The starting design is a nanobody directed at a multi-ubiquitin domain-containing protein from Pseudonocardia. Both chains are numbered sequentially as shown, without an antibody numbering scheme.

Target: MTDVSNRKPRQVHFTLDGRKLVTDASRMPAAAILRLGGLDPAGYDLKQVRPGHREPIGYADTDEVAISNGDKFVSVRQTATVA

Starting design: QVQLVESGGGLVQAGGSLRLSCAASGYTSSILVMGWFRQAPGKEREGVAAMDLTGGYKLYADSVKGRFTISRDKGKNTVYLQMDSLKPEDTATYYCAALIGGGSAFGYSHWGQGTQVTVSS

The predicted pose of the binder on its target:
């Protein structure tokens, strides 16, 4: 039986666009991941690449994204109407 | 207009600690993220730590995990970088930067002047 009362806060590692990153949060909004990566959520979408899957998971800005060690995220520039 | 002022750099022996501060002033309500970058001579500028001011979420480069901690003053747009267990490879000019809402989609638009951190062996 695991006793979680003695666990130290842990950091998880992931990648965004190939950049190796570390956070102490196991969940955060997709928009926060983009902003922390230096990307405006108004112009980018967050997607998650999964081993063994052809299609990445797409996230809406307000979706709470679970982050586990080794997760791979990519940003995709939106094809919004150009003014 | 947003202005960023760093302080706290210096010379320290390996294994030591420093605390950097970055104070933001001006139109600070537009700031979405405040972050720390560093650049050593002959190297590209790299991101070190960032804090999303909307939700308080934090991000670190893998090279500083477990050693550096970003934090902020409640109610102020001042962020800190606590740097522990410093190594000679941490020697660099450290810059504070801000991501502004409605600005460039490709990165941080406002930068401080930089503060030197030198870690001797």

The nanobody's CDR2 and neighboring framework lie along the target's strand around V22 and T23 and reach the helix bearing R35 and L36. Binder D52 forms a salt bridge with R35, CDR1 packs against the same arginine, and CDR3 meets the target around G38. All structures and effects described here come from computer prediction, and none has been checked by experiment.

The first variant combines A50M and L59W in CDR2. A50 only grazes target L36, while L59 packs against target F14, L21 and L36. The pair is predicted to weaken binding. M50 adds no real contact, and W59 hydrogen-bonds to the L36 backbone but loses F14, so leucine may fit this hydrophobic patch better.

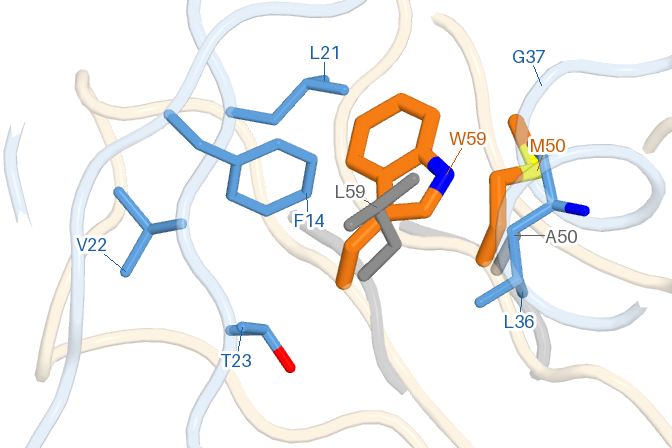
L59W and A50M near target F14, L21 and L36, with old side chains in gray, new ones in orange and target residues in blue. These views use one predicted model apiece and draw its polar contacts as dashes; a bond that most other predictions lack is treated as absent in the text.

Next, L59R replaces the same leucine, and L99Y replaces a CDR3 residue resting on target R35 and G38. The predicted effect is deleterious. Y99 trades G38 for a hydrogen bond to target D40. R59 bonds to the L36 backbone but leaves F14 and L21 and approaches target R19, where like charges probably repel.

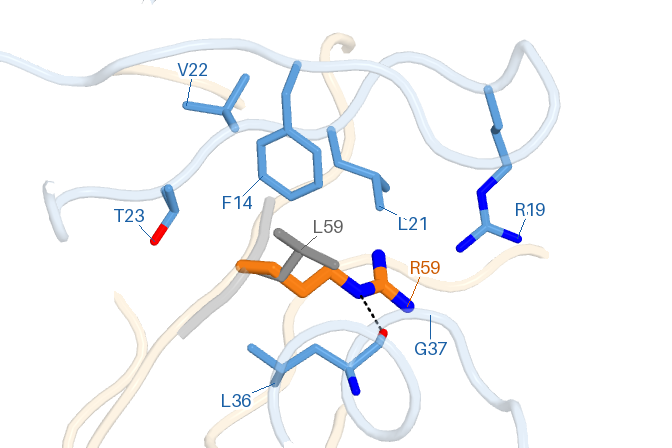
L59R with target F14, R19, L21 and L36.

L59Y puts a tyrosine at that hydrophobic patch, together with A105I at a CDR3 position without a steady contact. Predicted binding weakens sharply. The model cannot place this variant reliably, so no contacts explain the loss, though all three variants replacing L59 have fallen behind.

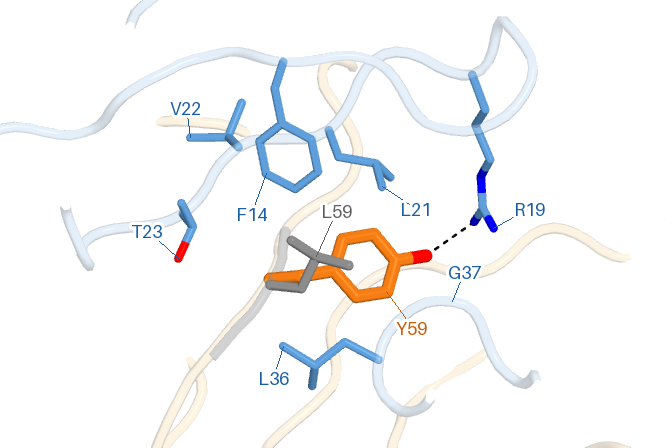
L59Y among target F14, L21 and L36.

V33W enlarges a CDR1 residue that packs against target R35, and L99V shortens the leucine touching R35 and G38. Together they are predicted to be strongly deleterious. No dependable binding arrangement emerges, and either edit could have upset the packing around the arginine.

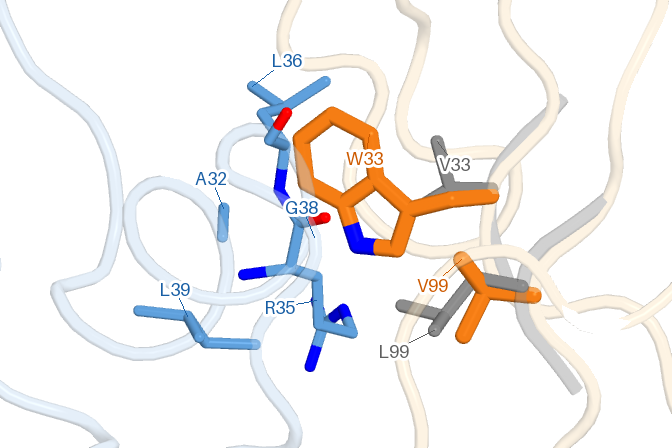
V33W and L99V overlaid on the earlier design's pose, near target R35 and G38.

Another variant pairs V33W with T54E, at a CDR2 threonine that just brushes target R35. Binding is again predicted to be much weaker. The placement is uncertain, and any attraction between the glutamate and R35 is apparently not enough to compensate.

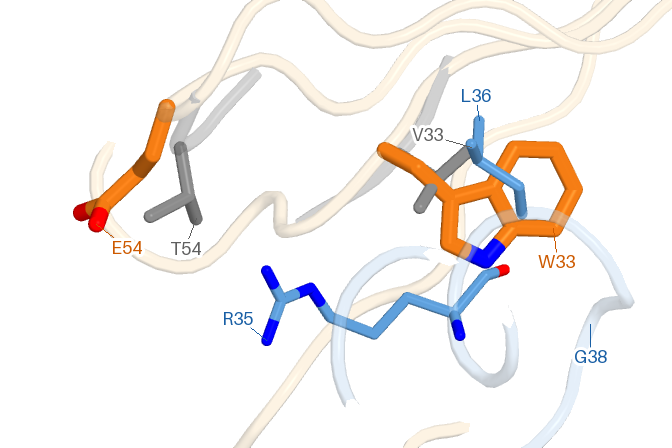
V33W and T54E overlaid on the earlier design's pose, near target R35 and L36.

V33W then appears with Y108M, which replaces a CDR3 tyrosine lightly touching target R35, L36 and G38. This too is predicted to weaken binding greatly, leaving no reliable complex. Tryptophan is common to three large losses, which suggests that position 33 lacks room for it, although it is never tested alone.

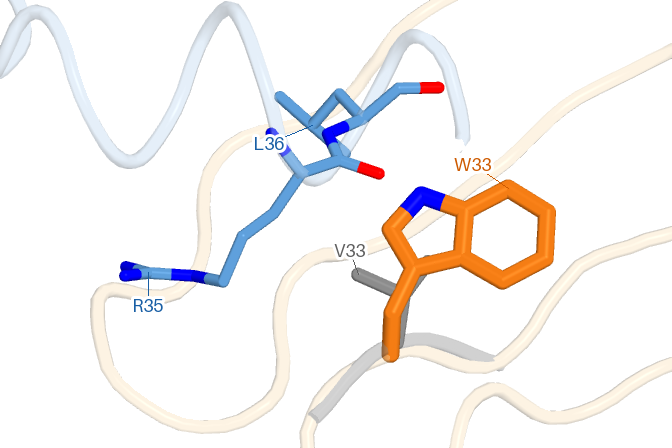
V33W overlaid on the earlier design's pose, beside target R35 and L36.

V33T alters the same valine against target R35, while G103S changes a CDR3 glycine that skims target D40. The combination is predicted to be neutral. T33 keeps its packing and adds a hydrogen bond to the R35 backbone, and S103 has no steady partner. Threonine probably fits because it is about the size of valine.

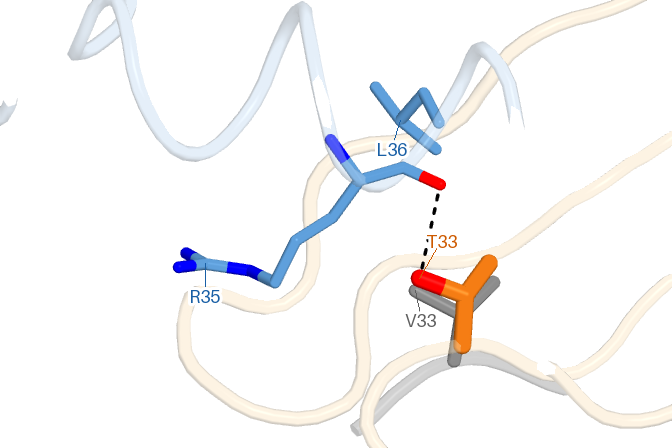
V33T beside target R35 and L36.

A50W enlarges the alanine near target L36, and D52K reverses the charge of the residue that pairs with R35 and packs on L36. The prediction is strongly deleterious, with no trustworthy placement. A lysine facing an arginine is a plausible cause, as is crowding by the tryptophan.

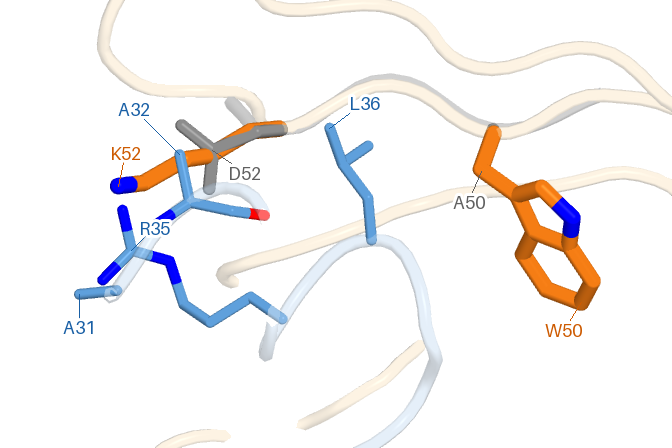
D52K and A50W overlaid on the earlier design's pose, near target R35 and L36.

Y57N replaces a CDR2 tyrosine spread across target M28, P29 and A32, and Y108W enlarges the tyrosine near R35, L36 and G38. These edits are predicted to weaken binding. W108 packs on G38, and binder T54 and K65 gain contacts, but N57 keeps only M28. Asparagine seems too small and polar to cover this surface.

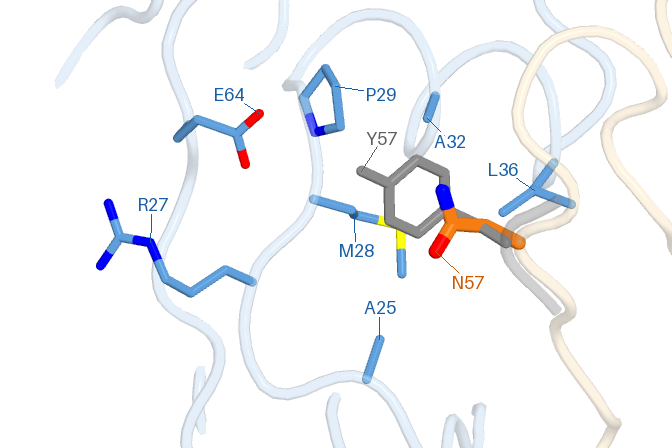
Y57N near target M28, P29 and A32.

D52W removes the acidic partner of target R35, and Y57M removes the ring over target M28, P29 and A32. A large weakening of binding is predicted. The model finds no convincing arrangement, perhaps because two anchoring side chains change at once.

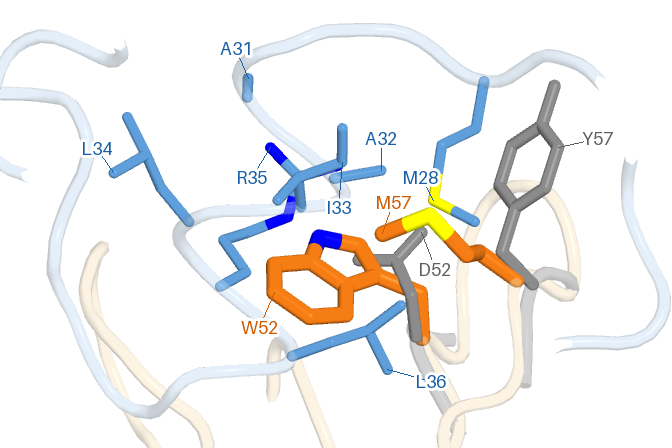
Y57M and D52W overlaid on the earlier design's pose, near target M28, A32 and R35.

K58T changes a CDR2 residue whose backbone hydrogen-bonds to target T23, and F106M changes a CDR3 residue packed against target Y44 and R77. This variant is predicted to strengthen binding and becomes the current lead, so both edits carry forward. T58 keeps the T23 bond and adds one to target D24, while M106 has no steady contact. Binder Y57 now reaches A25, Y60 packs on V22, and D62 trades its V22 contact for a backbone bond with K20. A closer fit along the strand may explain the gain, but neither edit is isolated.

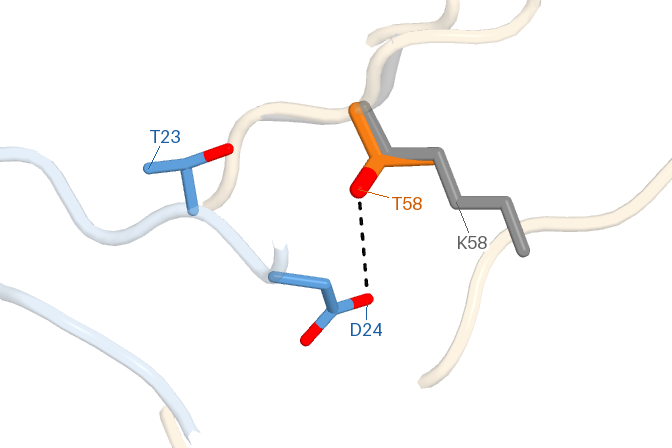
K58T with target T23 and D24.

On this lead, Y57N replaces the tyrosine covering target A25, M28, P29 and A32, and G103S changes a glycine that now has no steady contact. The result is predicted to be strongly deleterious. N57 again holds only M28, and S103 finds no partner. Since G103S was tolerated in an earlier pairing, the lost ring is the likelier cause.

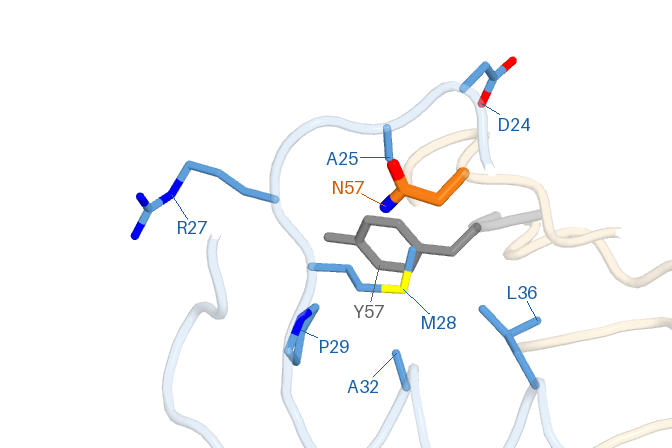
Y57N near target A25, M28, P29 and A32.

G103L and G107Y enlarge two CDR3 glycines, the first without a steady contact and the second now only grazing target G38. Weaker binding is predicted. Neither side chain gains a contact, while binder Y57 loses A25 and L99 loses R35. The added bulk may shift the loop and disturb packing elsewhere.

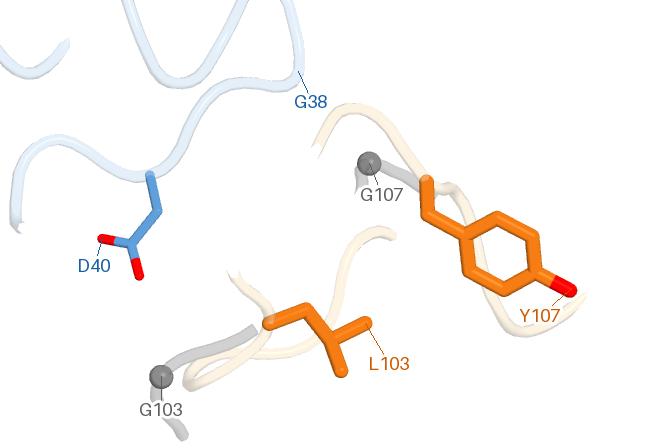
G107Y and G103L near target G38 and D40.

T54I and Y108F remove hydroxyl groups from two marginal contacts, T54 with target R35 and Y108 with target L36 and G38. The pair is predicted to be beneficial, and both edits join the current lead. I54 packs against R35, and F108 and L99 both pack against G38, although Y60 loses its packing on V22. Nonpolar groups probably suit the arginine's hydrocarbon stretch and the exposed backbone at the glycine.

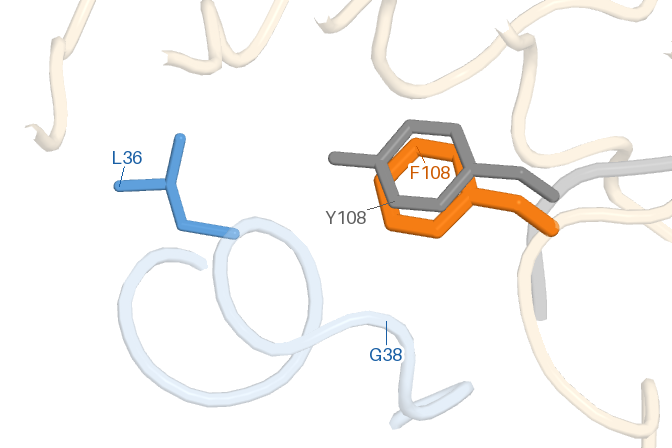
Y108F beside target L36 and G38.

L32D and I54Y change two binder residues that both pack against target R35. Predicted binding is essentially unchanged, and the lead stays. Both replacements still pack there, and D32 forms no salt bridge, suggesting that these positions accept varied chemistry.

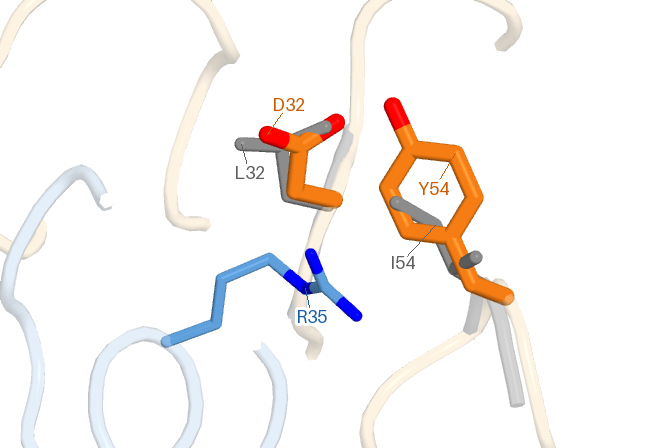
L32D and I54Y around target R35.

L32A trims the CDR1 leucine on target R35, and G107S changes the glycine skimming target G38. The effect is predicted to be neutral. Binder A32 mostly withdraws from R35, while S107 makes a backbone hydrogen bond with G38. The two changes may offset each other, or both may matter little.

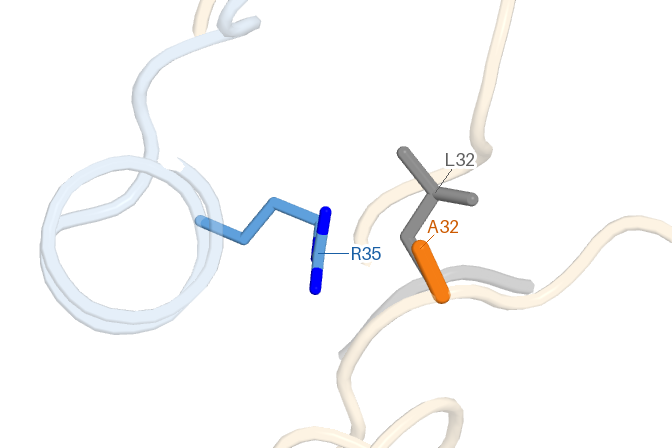
L32A beside target R35.

The best design overall carries T54I, K58T, F106M and Y108F. It is predicted to bind much more strongly than the starting design, with a confidently modelled interface.

Final design: QVQLVESGGGLVQAGGSLRLSCAASGYTSSILVMGWFRQAPGKEREGVAAMDLIGGYTLYADSVKGRFTISRDKGKNTVYLQMDSLKPEDTATYYCAALIGGGSAMGFSHWGQGTQVTVSS

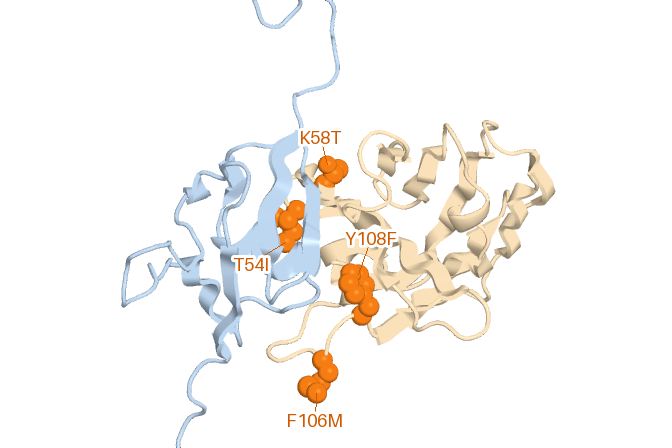
The whole final complex, with the target in pale blue, the binder in pale orange and side chains that differ from the start as orange spheres.

For this target, the predictions favor a binder that surrounds R35 while following the strand from K20 to T23. Around the arginine, they favor aspartate at binder position 52, a compact valine or threonine at 33, and packing from I54 and L99, with more latitude at 32 and 54. Binder position 57 does best with its tyrosine ring across target A25, M28, P29 and A32, and 59 with leucine against F14, L21 and L36. Threonine at 58 supplies a bond to target D24, the backbones of binder Y60 and D62 pair with the strand, and phenylalanine at 108 covers target G38.

The predictions argue against tryptophan at 33, loss of the acid at 52, a small polar residue at 57, aromatic or positive residues at 59, and bulky replacements for the glycines at 103 and 107. Because every variant changes two positions, these preferences are inferences, best supported where several variants agree.